The starting design was an antibody Fv against bacterial coenzyme PQQ synthesis protein D. Its heavy-chain loops lay mainly across the target's helices, while its light chain reached the neighboring strands and loops.

Target: MPLTPDARPALWRLARLDFDPVRGQRVLLYPEGAMLLNGTGAAILELCDGRRTLADIAGELGARYGGADLLADVTEYLNALEQREMVRDAR

Starting design: VH: EVQLVQSGAEVKKPGSSVKVSCKASGGSFRIYGISWVRQAPGQGLEWMGVIIALGGDINYAQKFQGRVTITADESTSTAYMELSSLRSEDTAVYYCARPQDGFNPGSADYWGQGTLVTVSS VL: NFMLTQPHSVSESPGKTVTISCTRSSGSIGSSYVQWYQQRPGSAPTTVIYENNKRPSGVPDRFSGSIDSSSNSASLTISGLKTEDEADYYCQSYDYSSKVAVFGGGTKLTVL

Predicted complex (target, then binder):
């Protein structure tokens, strides 16, 4: 199901953020493997706590990046992960 | 759909600079890396560098460090690559490229049409 | 940075199978994803394999990718060769320590 601004994104129950010391990079770990993250992806996923809305996440990151309107960008990023079954709507 | 459209071909003298543009459309501009890859006539692909517009994260290949500058303008969804102190061996087609998603750093799934830069006296 | 070494050229007959190798000079081939690109004359490259062995939508299943830790290499295998497969093929991986992409030297595939 595509995530909307009112969704409350959370990592899939068996996925977690971690740091990969071999690669020196943040990763999203899950039972079958890992997805490598750039700094933007790590910043988005750190806020996916199932309590913030997608709009809240975009607003917090926008404030970090000079007031940018990141709603469309965060929506696109999180829906790519929802399609990979790594992020869900916790509502 | 994602499209990358580059500026037109250029003829340059040795010692000058060139600035190639890459306008992105379809999907987010600022969360994906826009990379630059060149190909000299009859040669292979050579990665030059990347920018992620959000946060200004920039990395260059060592060979080009000091001569290449990659920038992005979020308001026009356009990335730029400027190469200075041009030599004849810089004659190449210059491509911009973008990954399909943000989960495979360094990948290049959408490509611009290429910009021929010819360096001759 | 590590290097990716490919054969300069390979050839094979229509209907047969060809394998193009991509050997990593230092560090493990398995430490980063390998992509394969096809480039026809006068055109930009296109992805035929990503994340070691995955195909983008629209790429036929006769294209396959694999990695082999014992030889520290990746391979692109094309079965049922067609004349339209004649192209240059590049492997590519990522150097996490320097945060740069690395391309192999490219392989010209001739379908005789």
């Amino acid at each position: 199901m595509p995530l909307t601004p009112d969704a409350r994104p959370a990592l899939w129950r068996l996925a977690r953020l971690d740091f990969d010391p071999v690669r020196g990079q943040r990763v999203l770990l899950y039972p079958e493997g890992a997805m490598l993250l750039n700094g933007t992806g790590a910043a988005i996923l750190e806020l996916c706590d199932g309590r913030r809305t997608l709009a809240d996440i975009a607003g917090e990151l926008g404030a970090r990046y000079g007031g940018a309107d990141l709603l469309a960008d965060v929506t696109e990023y999180l829906n790519a992960l929802e399609q990979r079954e790594m992020v869900r709507d916790a509502r | 759909e994602v499209q990358l459209v580059q500026s037109g071909a250029e003829v340059k003298k040795p010692g000058s600079s060139v600035k190639v543009s890459c306008k992105a459309s379809g999907g987010s501009f600022r969360i994906y890396g826009i990379s630059w890859v060149r190909q000299a006539p009859g040669q292979g692909l050579e990665w030059m560098g990347v920018i992620i517009a959000l946060g200004g994260d920039i990395n260059y290949a060592q060979k080009f460090q000091g001569r290449v500058t990659i920038t992005a303008d979020e308001s026009t969804s356009t990335a730029y690559m400027e190469l200075s102190s041009l030599r004849s061996e810089d004659t190449a087609v210059y491509y911009c490229a973008r990954p399909q998603d943000g989960f495979n750093p360094g990948s290049a799934d959408y490509w611009g049409q290429g910009t021929l830069v010819t360096v001759s006296s | 940075n590590f290097m990716l070494t490919q054969p300069h050229s390979v050839s094979e007959s229509p209907g047969k199978t060809v394998t193009i190798s991509c050997t990593r000079s230092s560090g493990s081939i398995g430490s980063s994803y390998v992509q394969w690109y096809q480039q026809r004359p006068g055109s930009a490259p296109t992805t035929v394999i990503y994340e070691n062995n995955k195909r983008p939508s629209g790429v036929p299943d006769r294209f396959s990718g694999s990695i082999d830790s014992s030889s520290n290499s990746a391979s692109l295998t094309i079965s049922g060769l067609k004349t339209e497969d004649e192209a240059d093929y590049y492997c590519q991986s990522y150097d996490y320590s320097s945060k740069v992409a690395v391309f192999g030297g490219g392989t010209k595939l001739t379908v005789l």

Binder residues carry H: (heavy) or L: (light), target residues have no prefix, and numbering is sequential along each chain. H:Arg30 formed a salt bridge with Asp73, H:Asp101 and L:Glu51 paired with Arg84, and H:Ile31 and H:Phe103 rested against Tyr77. All structures and outcomes were computed, without experimental confirmation.

## Mutant 1

H:aspartate 101 to tyrosine came with H:asparagine 104 to proline and L:alanine 101 to leucine. Only the aspartate had a steady partner, Arg84. The short version: likely worse binding than the baseline, the best design so far. H:Pro104 made a backbone hydrogen bond with Asn38, but the aspartate's salt bridge and H:Tyr32's hydrogen bond to Glu76 disappeared, perhaps outweighing that gain.

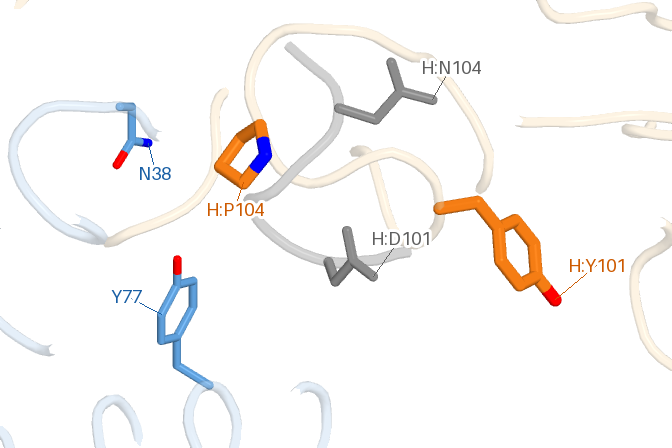
H:asparagine 104 to proline and H:aspartate 101 to tyrosine are overlaid near Asn38 and Tyr77, with old side chains gray, new ones orange and target residues blue. These views use one predicted model apiece and draw its polar contacts as dashes; a bond that most other predictions lack is treated as absent in the text.

## Mutant 2

H:arginine 30 to lysine accompanied L:tyrosine 96 to phenylalanine. The arginine had contacted Leu70 and Asp73; the tyrosine, Arg23, Gln25 and Leu36. The predicted consequence was preserved binding, and the baseline stayed. Both replacements kept those contacts, suggesting that a positive charge and an aromatic ring sufficed.

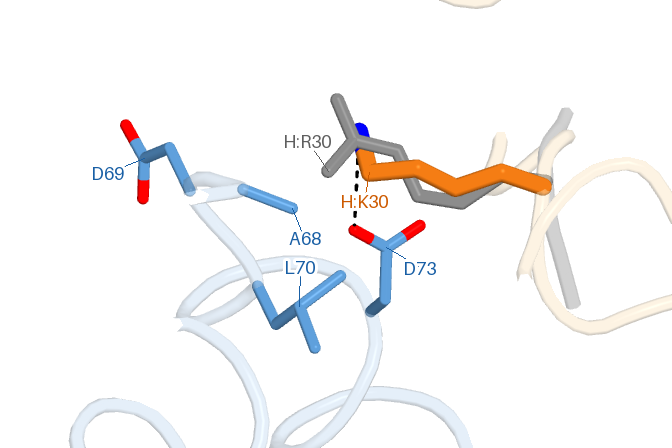
H:arginine 30 to lysine is shown beside Leu70 and Asp73.

## Mutant 3

H:arginine 30 to leucine replaced Asp73's salt-bridge partner, and H:isoleucine 52 to leucine altered a neighbor of Asn38. When evaluated, the pair hurt predicted binding. The leucines still touched Leu70 and Asn38, respectively. The lost salt bridge was a plausible cause, though H:Leu52 may have contributed.

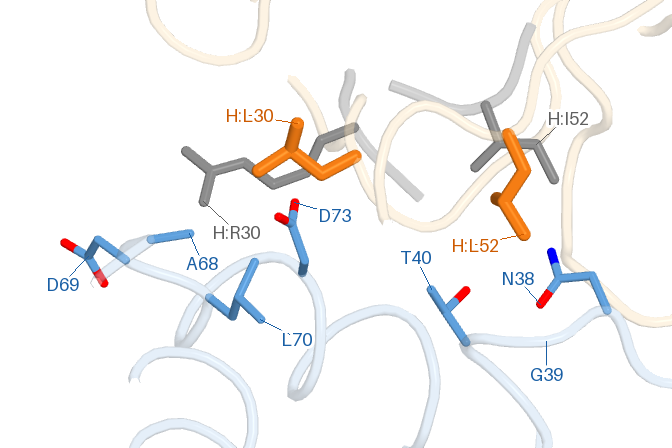
H:arginine 30 to leucine and H:isoleucine 52 to leucine appear with Asn38, Leu70 and Asp73.

## Mutant 4

H:asparagine 104 to proline was tried alone, at a position without steady target contact. In short, binding was likely worse. Proline found no partner, while H:Tyr32 lost its bond to Glu76 and H:Phe103 left Arg84. Proline restricts the backbone and may have distorted CDR-H3.

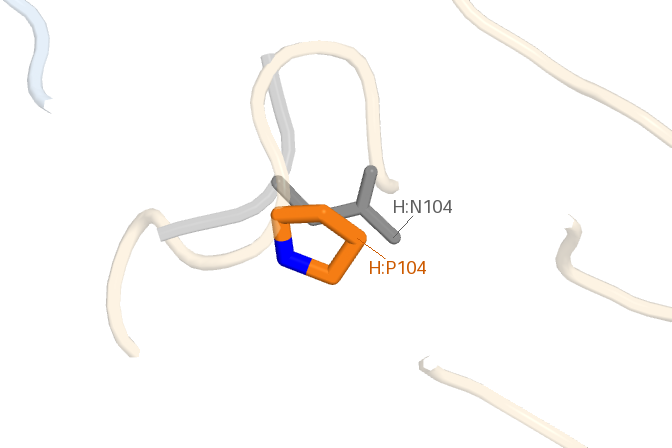
H:asparagine 104 to proline is shown with no target residue nearby.

## Mutant 5

H:glycine 55 to phenylalanine enlarged a CDR-H2 residue that had grazed Tyr65. The expected consequence was greatly weakened binding. The complex could not be placed reliably, so contacts offered no explanation. Possibly the ring lacked room in this loop arrangement.

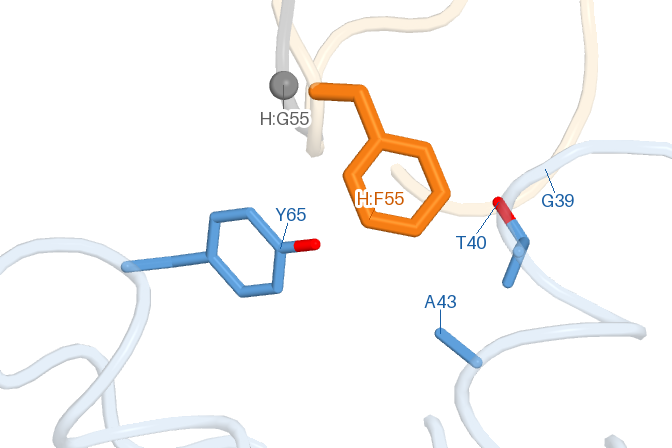
H:glycine 55 to phenylalanine appears near Thr40, Ala43 and Tyr65.

## Mutant 6

H:aspartate 101 to tyrosine, alone, removed a charge paired with Arg84. On evaluation, it neither helped nor hurt predicted binding and was not kept. The tyrosine's backbone hydrogen-bonded to Arg84, so this salt bridge appeared dispensable.

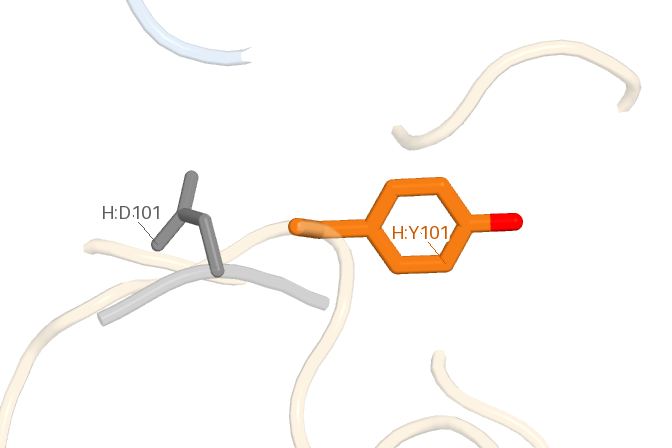
H:aspartate 101 to tyrosine is shown with the old binder laid onto the new pose.

## Mutant 7

H:isoleucine 31 to tyrosine changed a CDR-H1 residue nestled among Thr40, Asp73 and Tyr77. The short version: likely much worse binding. No dependable pose emerged; the larger ring may have crowded a site that suited compact isoleucine.

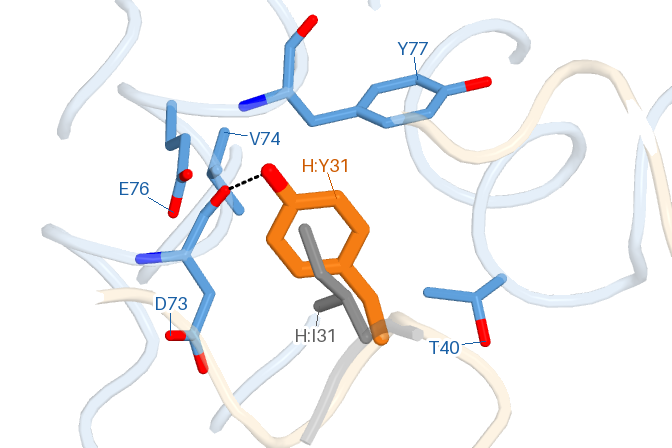
H:isoleucine 31 to tyrosine is shown among Thr40, Asp73 and Tyr77.

## Mutant 8

This mutant combined H:glycine 55 to phenylalanine near Tyr65, H:aspartate 101 to tyrosine at Arg84, and H:asparagine 104 to proline, previously without steady contact. The predicted consequence was greatly weakened binding. Its pose was uncertain, as with H:Phe55 alone, suggesting that the additions did not relieve that problem.

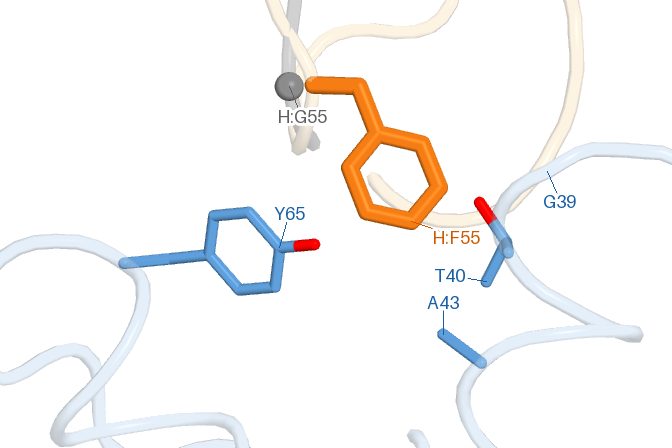
H:glycine 55 to phenylalanine is drawn with Thr40, Ala43 and Tyr65.

## Mutant 9

H:glycine 56 to valine, at a position lacking steady contact, joined H:aspartate 101 to phenylalanine at Arg84. When evaluated, they badly hurt modelled binding. Valine found no partner, H:Phe101 only brushed Arg84, and H:Phe103 lost that residue. A looser hold on Arg84 or strain from replacing glycine could have been responsible.

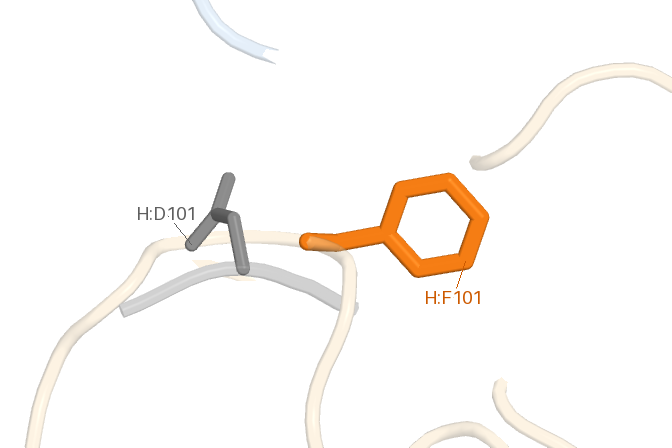
H:aspartate 101 to phenylalanine is shown with the old binder laid onto the new pose.

## Mutant 10

H:glycine 27 to alanine accompanied H:isoleucine 31 to tyrosine. The glycine had skimmed Glu76; the isoleucine had met Thr40, Asp73 and Tyr77. In short, binding was likely far worse. The pose was unresolved, and since H:Tyr31 alone had done likewise, alanine's effect remained unknown.

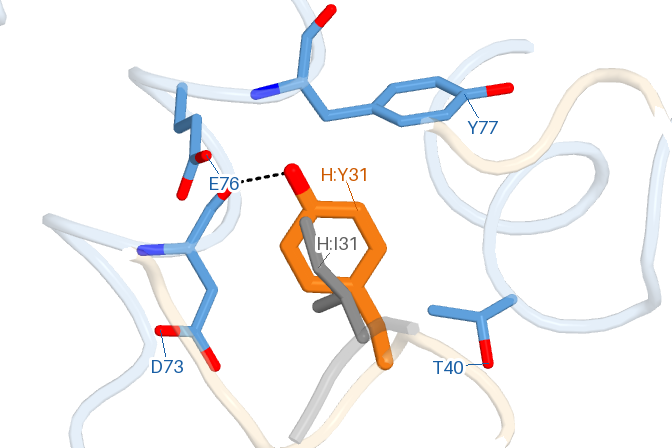
H:isoleucine 31 to tyrosine appears with Thr40, Asp73, Glu76 and Tyr77.

## Mutant 11

H:serine 28 to histidine replaced a residue hydrogen-bonded to Asp73 and, through its backbone, Glu76. The computed consequence was weakened binding. Histidine touched Ala72, Asp73 and Glu76 and added a bond to Glu76, but lost the one to Asp73. Serine's small, well-placed hydroxyl apparently mattered more than broader contact.

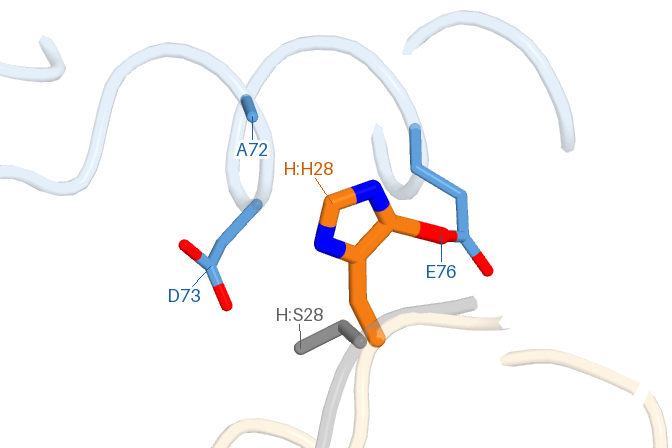
H:serine 28 to histidine is shown against Ala72, Asp73 and Glu76.

## Mutant 12

The substitutions were H:glycine 27 to tyrosine near Glu76, H:arginine 30 to methionine at Leu70 and Asp73, and H:proline 105 to histidine at Leu36. Evaluated together, they severely hurt predicted binding. Methionine cannot form a salt bridge, but without a trustworthy pose the cause stayed open.

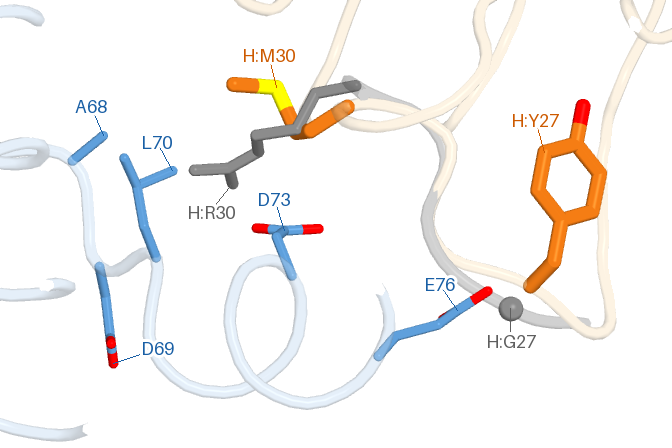
H:arginine 30 to methionine and H:glycine 27 to tyrosine are laid onto the earlier pose near Leu70, Asp73 and Glu76.

## Mutant 13

H:arginine 30 to phenylalanine, at Leu70 and Asp73, joined H:glycine 102 to asparagine and H:phenylalanine 103 to valine. The glycine had grazed Leu36 and Asn38; H:Phe103 had covered Tyr77, Ala80, Leu81 and Arg84. The short version: likely much worse binding. H:Asn102 reached Asn38 and Tyr77, but valine met only Met35 and Arg84, and the Asp73 salt bridge vanished. Either loss could have mattered.

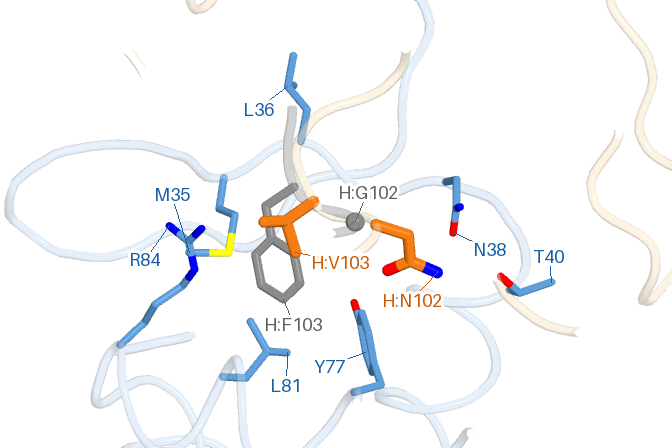
H:phenylalanine 103 to valine and H:glycine 102 to asparagine appear with Met35, Asn38, Tyr77 and Arg84.

## Mutant 14

L:valine 100 to threonine changed a CDR-L3 residue without steady target contact. The predicted consequence was strengthened binding, and this mutant became the baseline. Threonine also stayed off the target, but L:Tyr94 now leaned on Leu36, suggesting an indirect adjustment of the loop.

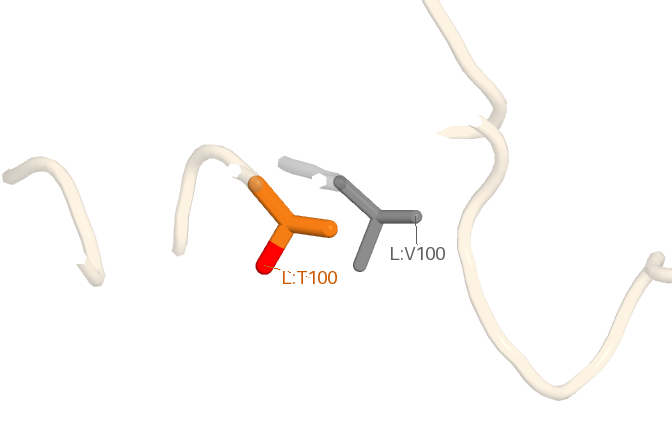
L:valine 100 to threonine is shown with no target residue nearby.

## Mutant 15

This mutant added H:glycine 55 to proline near Tyr65, H:aspartate 101 to phenylalanine at Ala80 and Arg84, and H:proline 105 to leucine at Leu36. On evaluation, the set badly hurt expected binding. H:Pro55 skimmed Thr40 and Tyr65, H:Phe101's backbone bonded to Arg84, and H:Leu105 met Asn38. Both H:105 and L:Tyr94 left Leu36, a possible cost, though no substitution was isolated.

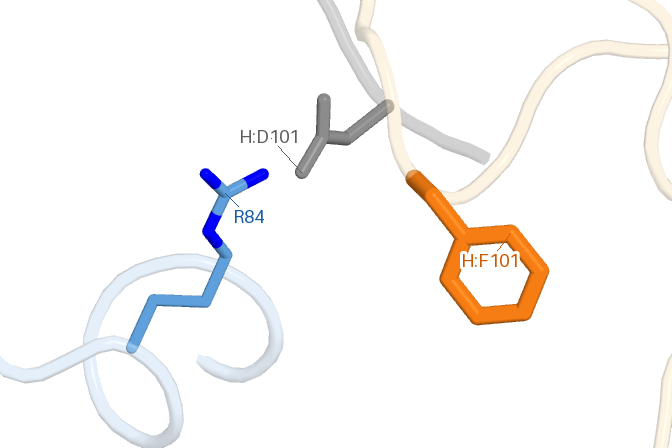
H:aspartate 101 to phenylalanine is overlaid beside Arg84.

## Mutant 16

H:glycine 55 to phenylalanine was paired with H:glycine 102 to proline. The former glycine had brushed Tyr65; the latter, Met35, Leu36 and Tyr77. In short, binding was likely better, and both substitutions entered the baseline.

The pose shifted. H:Phe55 settled against Thr40, Ala43 and Tyr65, while H:Pro102 met Tyr77 and Ala80 and bonded through its backbone to Asn38. Since H:Phe55 alone had fared so poorly, the proline, perhaps aided by L:Thr100, may have positioned the binder so the ring could cover this largely nonpolar patch.

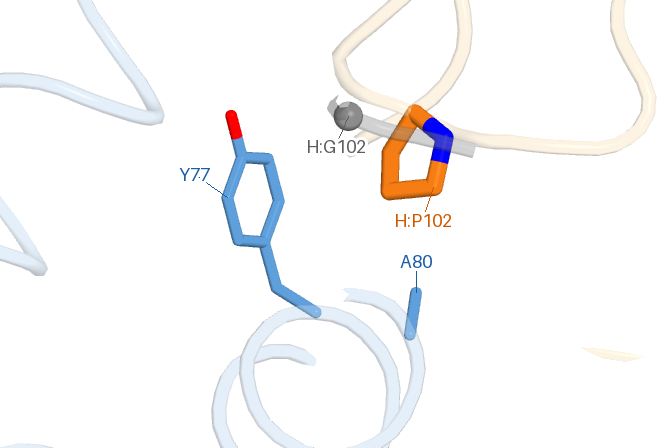
H:glycine 102 to proline is shown beside Tyr77 and Ala80.

## Mutant 17

H:aspartate 101 to tyrosine came with L:glycine 30 to alanine and L:alanine 101 to leucine. Only the aspartate had a steady partner, Arg84. The predicted consequence was strengthened binding, and all three were kept.

In another shifted pose, H:Tyr101 lay against Met35, Ala80 and Arg84 and hydrogen-bonded to Arg84. L:Ala30 grazed Arg23, L:Leu101 had no steady contact, and H:Asp57 and H:Phe103's backbone gained bonds to Asn38. Tyrosine, earlier neutral, may now have suited this mixed nonpolar and charged surface, although the light-chain substitutions could share the credit.

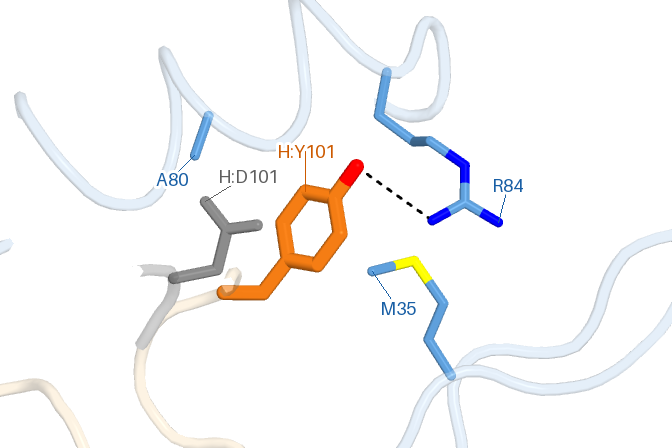
H:aspartate 101 to tyrosine appears among Met35, Ala80 and Arg84.

## What the predictions favored

Mutant 17 was the overall best, with far better predicted binding than the start. It carried H:Phe55, H:Tyr101, H:Pro102, L:Ala30, L:Thr100 and L:Leu101.

Final design: VH: EVQLVQSGAEVKKPGSSVKVSCKASGGSFRIYGISWVRQAPGQGLEWMGVIIALFGDINYAQKFQGRVTITADESTSTAYMELSSLRSEDTAVYYCARPQYPFNPGSADYWGQGTLVTVSS VL: NFMLTQPHSVSESPGKTVTISCTRSSGSIASSYVQWYQQRPGSAPTTVIYENNKRPSGVPDRFSGSIDSSSNSASLTISGLKTEDEADYYCQSYDYSSKTLVFGGGTKLTVL

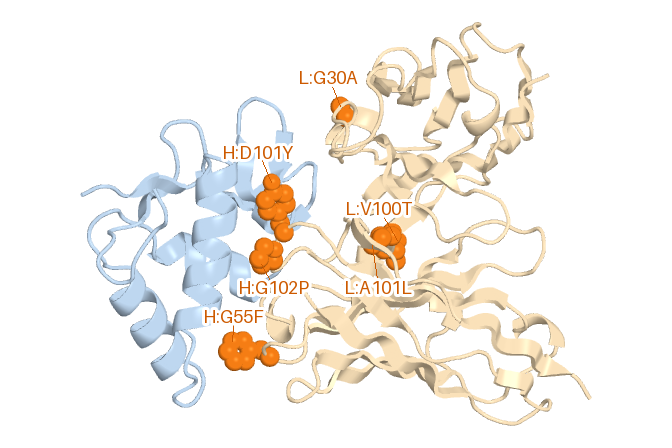
The final complex is shown with the target pale blue, the binder pale orange and substituted side chains as orange spheres.

Against acidic Asp73 and Glu76, the predictions favored a small hydrogen-bonding residue at H:28, a positive charge at H:30 and a compact hydrophobe at H:31, alongside H:Tyr32. Aromatic rings carried much of the remaining interface: H:Phe55 at Tyr65 and Leu70, H:Tyr101 at Met35 and Arg84, H:Phe103 now at Gly41, Ile44 and Tyr77, and L:Tyr94 and L:Tyr96 at Leu36. Polar partners served Asn38 and Arg84, and threonine at L:100 seemed to help indirectly.

The predictions argued against histidine at H:28, tyrosine at H:31, proline at H:104 and, from combined substitutions only, an uncharged H:30 or a smaller H:103. Added bulk appeared to need a suitable loop arrangement, since phenylalanine at H:55 was favored only alongside H:Pro102 and L:Thr100.